# Changing a nanobody against the FDX-ACB domain

The target is the FDX-ACB domain of the phenylalanine--tRNA ligase beta subunit from Corynebacterium glutamicum.

Target sequence: SSFPALHQDIALVVDETIPAEDVRAVVEAGAGELIETVELFDVYRSEQLGENKKSLAFSLRFRATDRTLTDEEANEARLQAAELAKEKFNAEMR

Starting nanobody, numbered sequentially along the chain: QGQLVESGGGLVQPGGSLRLSCADAGSSFFIYTVGWYRQAPGKERELVARIKVLGKTDYADFVKGRFTISRDNAKSTLYLQMNSLKPEDTAMYYCAKSRYRRGRPIKTYWGQGTRVTVSA

Predicted structure:
């Protein structure tokens, strides 16, 4: 049987030169062991972000094989992903 | 996809210390949970310690504060400082790096092992 997934979004502002796939892999790693998928669904650019910046929006799906997850666990995992991205890429969560 | 090479094993008297190292030739060390496992003759391989991507550690109960795991992502190297060694710590020690999904390991890469012998 399968247990329900929990969904979180994260938007990260990074330098334009950083490949989105590199950010996705770091988000996946930082999200921890309960991650199921990390998918890029939007790339946003504006003058307000700056000329050399882009905002990457990721959809995070969490699931365990043996229990139902809490919203608190999924949110904590999302914040850990943002933390690793900040360390690696100086990414800022928006 | 990973070339893990352990070193630092050897023969040591009870109460002695050893420092194990595991070098990862791969380019993505920092995204893995990494750990040390051991296997004595005739026994199953068992976890000794692991350290997660953001640095949280798990130790087997038998370690009881005697061993310290650490990682250096810049050097792609995992370490195990082993103090107060006992004869029952005699085993082949392996490093491993793992990716997890849904709370389970989905891929694990293993080193070849380094032998630790603790005897008078």
């Amino acid at each position: 049987s399968s247990f329900p997934a929990l969904h979180q979004d994260i938007a990260l502002v990074v330098d334009e030169t950083i490949p989105a796939e590199d950010v996705r892999a770091v988000v996946e790693a930082g999200a921890g062991e309960l991650i199921e998928t990390v998918e890029l669904f939007d790339v946003y650019r504006s003058e307000q972000l700056g000329e050399n910046k882009k905002s990457l929006a990721f959809s995070l799906r969490f699931r365990a094989t043996d229990r139902t997850l809490t919203d608190e666990e999924a949110n904590e995992a999302r914040l850990q992903a943002a933390e690793l991205a900040k360390e690696k890429f100086n990414a800022e969560m928006r | 996809q990973g070339q893990l090479v352990e070193s630092g094993g050897g023969l040591v008297q009870p109460g002695g210390s050893l420092r194990l190292s595991c070098a990862d030739a791969g380019s993505s060390f920092f995204i893995y949970t990494v750990g040390w496992y051991r296997q004595a003759p005739g026994k199953e391989r068992e976890l000794v310690a692991r350290i997660k991507v953001l640095g949280k550690t798990d130790y087997a109960d038998f370690v009881k504060g005697r061993f310290t795991i650490s990682r250096d992502n810049a050097k792609s190297t995992l370490y195990l400082q082993m103090n107060s060694l006992k004869p029952e710590d005699t085993a082949m020690y392996y490093c491993a790096k793992s990716r997890y999904r849904r709370g389970r390991p989905i891929k694990t890469y293993w080193g070849q092992g380094t032998r630790v012998t603790v005897s008078a």

All structures and binding effects here are computed predictions that only experiments could confirm.

## CDR3 and the target's Glu33 loop

Step 1 swaps in I31V+T33I+G103L, which is predicted to leave the nanobody a weaker binder. In the starting design, binder Ile31 rests against target Ala29, while binder Thr33 only grazes target Glu33. Gly103, in CDR3, makes a backbone-to-backbone hydrogen bond with that same glutamate. The variant cannot be placed reliably on the target, and no single change can be blamed. The starting design remains the template, the best design so far on which each step builds.

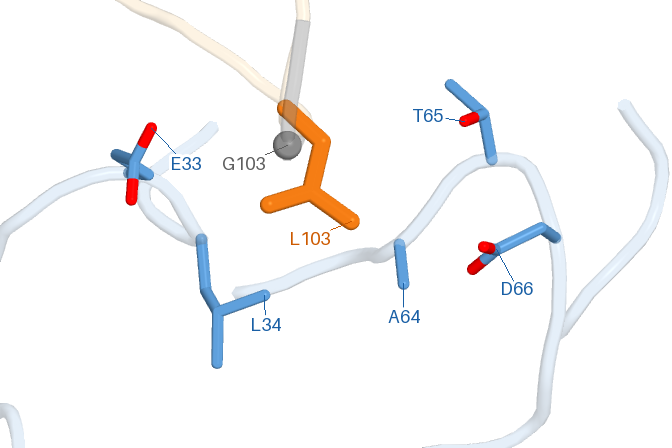
G103L is shown near target Glu33, Leu34 and Thr65, with the old side chain gray, the new one orange and target residues blue. These views use one predicted model apiece and draw its polar contacts as dashes; only those that persist from model to model count as bonds in the text.

In step 2, predicted binding by the G103K variant trails far behind that of the template. The backbone bond from binder Gly103 to target Glu33 gives way to an uncertain binding position. Glycine fits tight spaces and adopts backbone angles that other residues resist, so lysine may crowd or distort this stretch of CDR3. Gly103 stays.

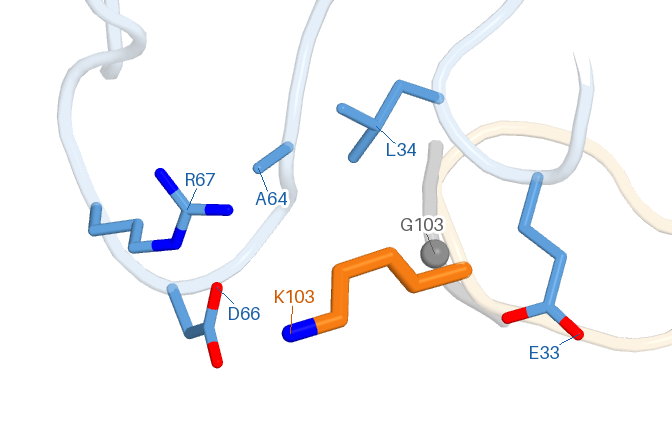
G103K is shown near target Glu33, Leu34, Asp66 and Arg67.

Step 3, R102A, is a predicted regression from the template. Binder Arg102 pairs its backbone with those of target Glu33 and Ile35. It also lies against target Glu36, Arg63 and Thr65, forming a salt bridge with Glu36 while sitting close to the like charge of Arg63. With alanine, no dependable complex emerges, suggesting that in this template the long side chain gives more than it costs. The change is dropped.

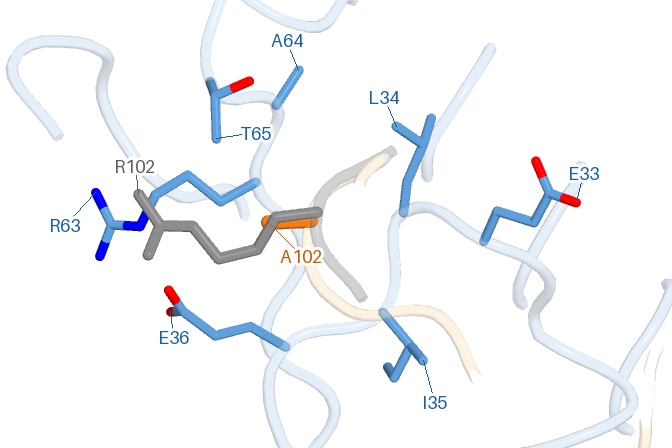
R102A is shown with target Glu33, Ile35, Glu36, Arg63 and Thr65.

## CDR2, CDR1 and the target's helices

Step 4 puts L54S in the binder, and computed binding worsens. Leu54, in CDR2, leans on target Gln80 and Leu84, whereas the serine variant has no well-defined placement. A small polar side chain probably covers too little of this partly hydrophobic helix surface. The template keeps Leu54.

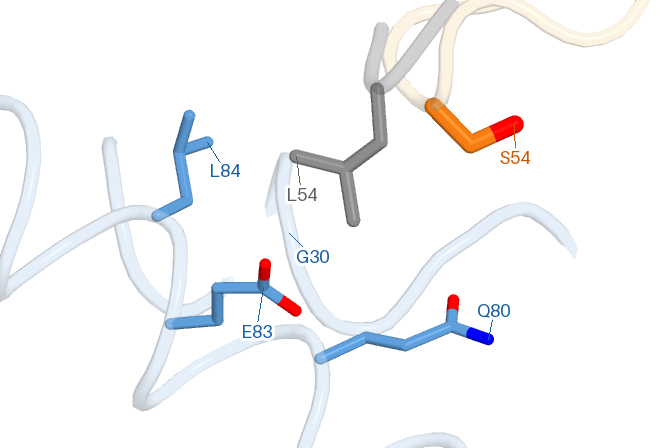
L54S is shown with target Gly30, Gln80, Glu83 and Leu84.

Taken alone, V53W in step 5 is expected to make the nanobody bind far less tightly than the template. Binder Val53 nestles against target Ala29 and Leu84. The tryptophan variant yields no trustworthy structure to inspect, but a likely explanation is that its large ring, though hydrophobic, does not fit where valine does. Val53 is retained.

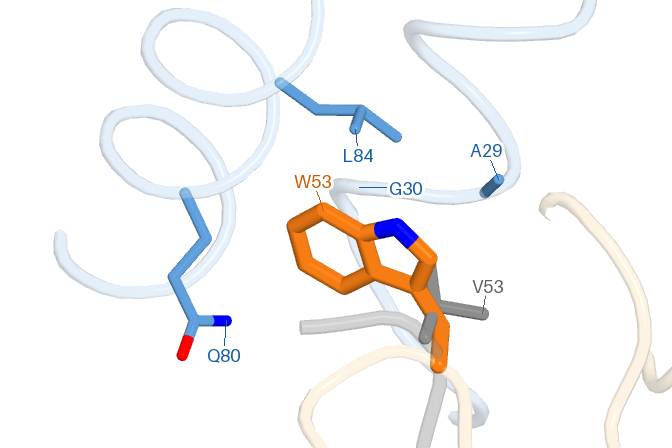
V53W is shown with target Ala29, Gly30, Gln80 and Leu84.

With I31L in step 6, the predicted affinity for the target rises. Ile31, in CDR1, touches target Ala29; leucine keeps that contact and also reaches target Val26. Elsewhere, binder Arg101 gains packing against target Glu28. Leucine is the same size as isoleucine but branches farther from the backbone, a shape that seems to suit this nonpolar patch better. This variant becomes the template.

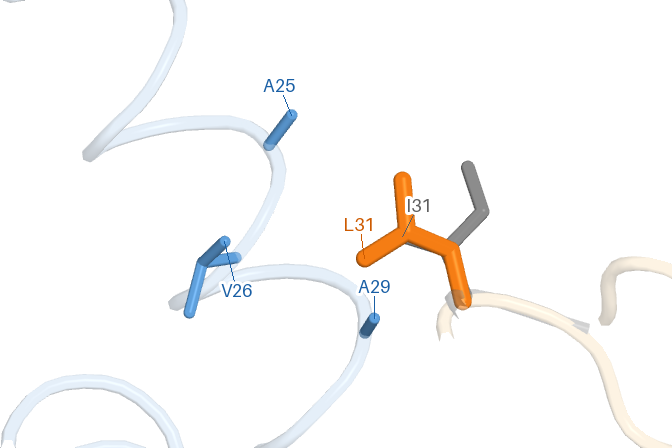
I31L is shown with target Ala25, Val26 and Ala29.

## Charges in and around the interface

Swapping in D58N+R102A+K107E at step 7 is predicted to make the nanobody a stronger binder. Binder Ala102 keeps the backbone bonds to target Glu33 and Ile35 and still touches target Arg63, but gives up the salt bridge to target Glu36. Binder positions 58 and 107 have no lasting contact with the target before or after. Meanwhile, binder Arg50 gains a salt bridge to target Glu33, and binder Arg101 lets go of target Glu28 and Ile35.

R102A is unfavorable alone in step 3, so its effect may depend on the surrounding sequence, or the other changes may outweigh it. None can be credited separately, and all three enter the template.

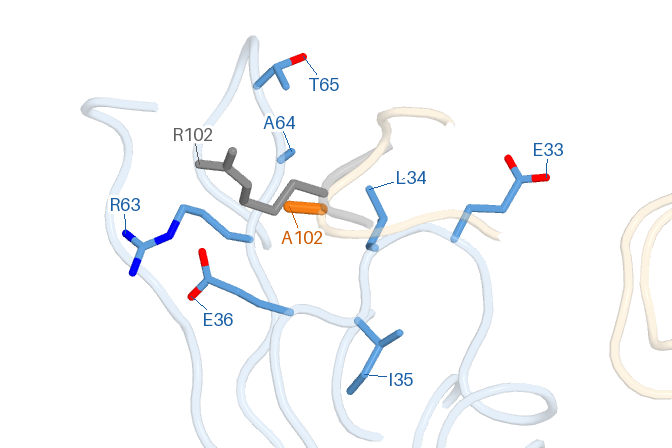
R102A is shown among target Glu33, Ile35, Glu36 and Arg63.

In step 8, modelled binding by the Y100K variant falls short of the template's. Binder Tyr100 lies against target Glu33, and lysine keeps that contact while adding a salt bridge. Binder Arg101 also regains its bridge to target Glu28. However, target Glu33 loses its salt bridge with binder Arg50 and its hydrogen bond with binder Thr33, and binder Leu31 loses a contact with target Ala25. The lysine appears to displace the glutamate's existing partners, so a new salt bridge need not be a net gain. Tyr100 stays.

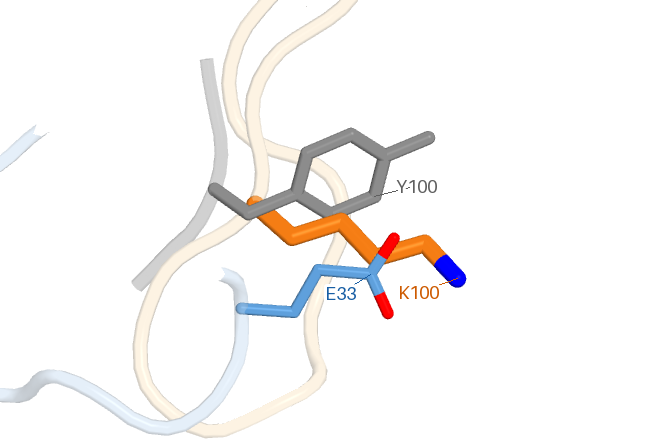
Y100K is shown beside target Glu33.

Step 9, L31I+N58D+E107I, is a large predicted setback. Binder Leu31 spans target Ala25, Val26 and Ala29, while isoleucine reaches only Ala29. Binder positions 58 and 107 still make no persistent contact. Target Glu33 again loses its bonds to binder Thr33 and Arg50, and binder Val53 slips off target Ala29. New contacts from binder Phe30 to target Leu84 and from binder Arg101 to target Glu28 apparently do not compensate. Poorer packing at position 31 would agree with step 6, though the other changes may share the blame. The template is unchanged.

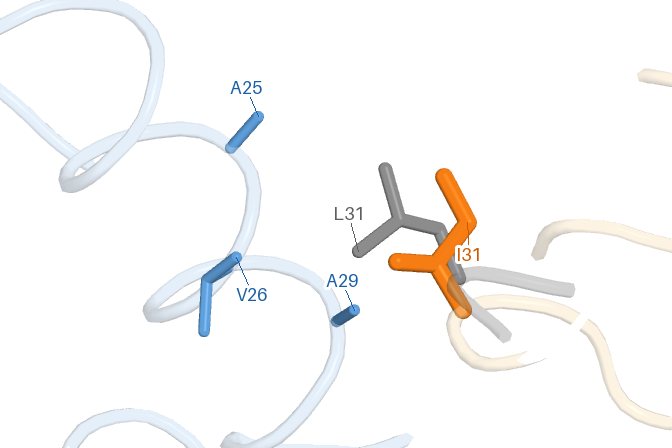
L31I is shown with target Ala25, Val26 and Ala29.

## The periphery and CDR1

Step 10 introduces I106T, and computed binding holds about steady. Neither side chain at this CDR3 position stays in touch with the target. Target Glu28 trades its salt bridge from binder Arg99 to binder Arg101, which leaves target Glu36, with little apparent consequence. The change is not carried forward.

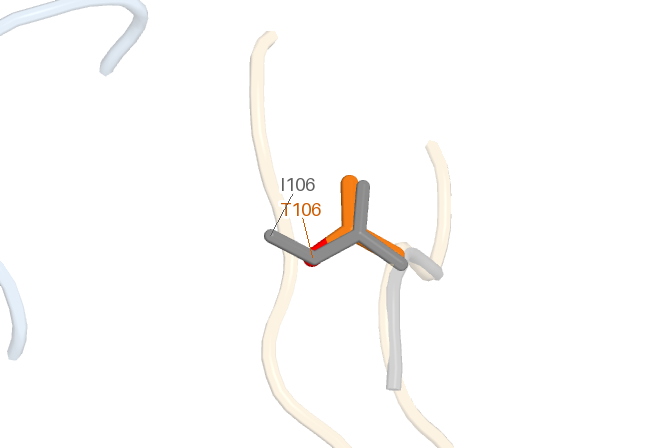
I106T is shown with no target residue near enough to draw.

On its own, S28T in step 11 is expected to leave binding about as tight as the template's. Neither serine nor threonine at this CDR1 position engages the target consistently, so the added methyl group presumably has nothing to rest on. The template keeps Ser28.

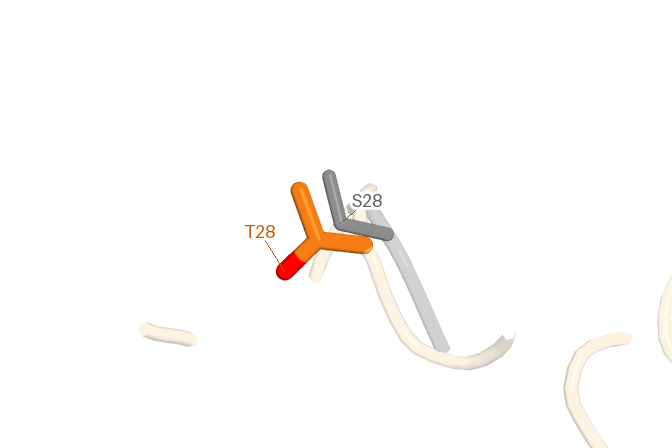
S28T is shown with no target residue within drawing range.

With F30Y in step 12, the modelled affinity rises. Binder Phe30 sits against target Val26 and Lys88, and tyrosine does the same. An aromatic ring suits valine and the hydrocarbon stem of lysine, and a hydroxyl may be comfortable near the lysine's charged tip, but the contacts themselves do not explain the gain. Tyr30 joins the template.

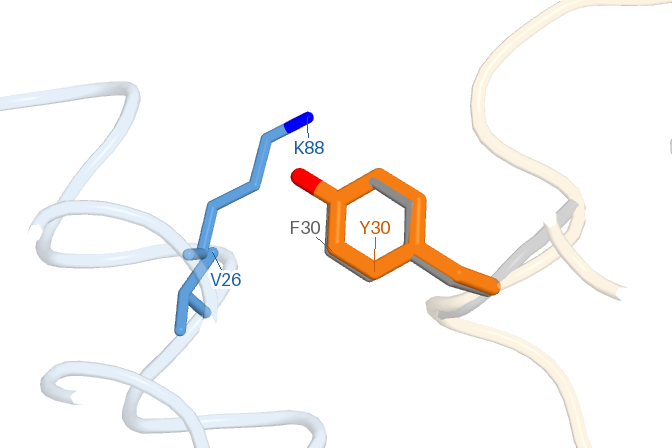
F30Y is shown with target Val26 and Lys88.

## Backbone contacts at CDR3 and CDR2

Swapping in G103S at step 13 is predicted to weaken the binder. Serine preserves the backbone bond that glycine makes to target Glu33, but the hydrogen bond from binder Thr33 to that glutamate disappears. Together with step 2, this suggests that even a small side chain disturbs the local fit. Gly103 remains.

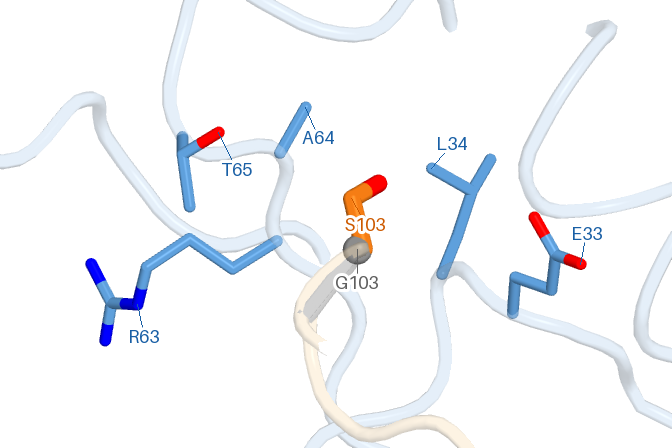
G103S is shown with target Glu33, Leu34, Arg63 and Thr65.

In step 14, predicted binding by the L54H variant resembles that of the template. Binder Leu54 contacts target Gln80 and Leu84. Histidine leaves Leu84, settles against target Gly30 and Gln80, and hydrogen-bonds to their backbones. Polar contacts seem to replace hydrophobic ones at about equal value, perhaps because histidine has the reach that serine lacks in step 4. The template keeps Leu54.

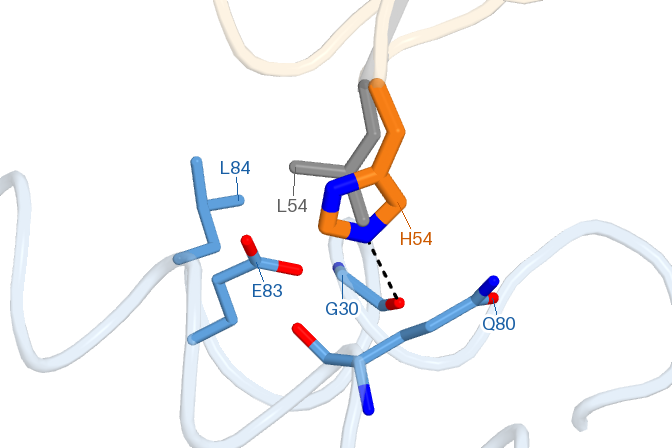
L54H is shown with target Gly30, Gln80, Glu83 and Leu84.

## The whole interface

The best design is the template from step 12, carrying F30Y+I31L+D58N+R102A+K107E. It is predicted to bind far better than the starting nanobody, with moderate confidence in the modelled interface.

Final sequence: QGQLVESGGGLVQPGGSLRLSCADAGSSFYLYTVGWYRQAPGKERELVARIKVLGKTNYADFVKGRFTISRDNAKSTLYLQMNSLKPEDTAMYYCAKSRYRAGRPIETYWGQGTRVTVSA

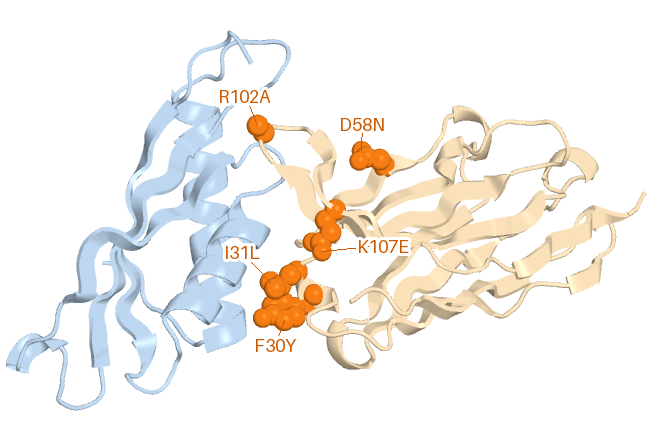
The final complex is shown with the target pale blue, the binder pale orange and the side chains that differ from the start as orange spheres.

Against the target's helices, the predictions favor closely fitted, mostly hydrophobic side chains. Binder Tyr30 covers target Val26 and Lys88, and binder Leu31 suits target Ala25, Val26 and Ala29 better than isoleucine does. In CDR2, they favor compact valine over bulky tryptophan at position 53, and the reach of leucine or histidine over serine at position 54.

At the target's Glu33 loop, they favor backbone pairing by binder positions 102 and 103. Glycine is preferred at 103, while alanine at 102 fares well only in designs that also carry Leu31, Asn58 and Glu107. They also favor keeping binder Thr33, Arg50 and Tyr100 around target Glu33, supplying a hydrogen bond, a positive charge and an aromatic surface. Salt bridges to target Glu28 do not track predicted improvement. Here the predictions argue against adding a side chain at binder position 103, or a lysine at position 100 that may compete with the partners target Glu33 already has.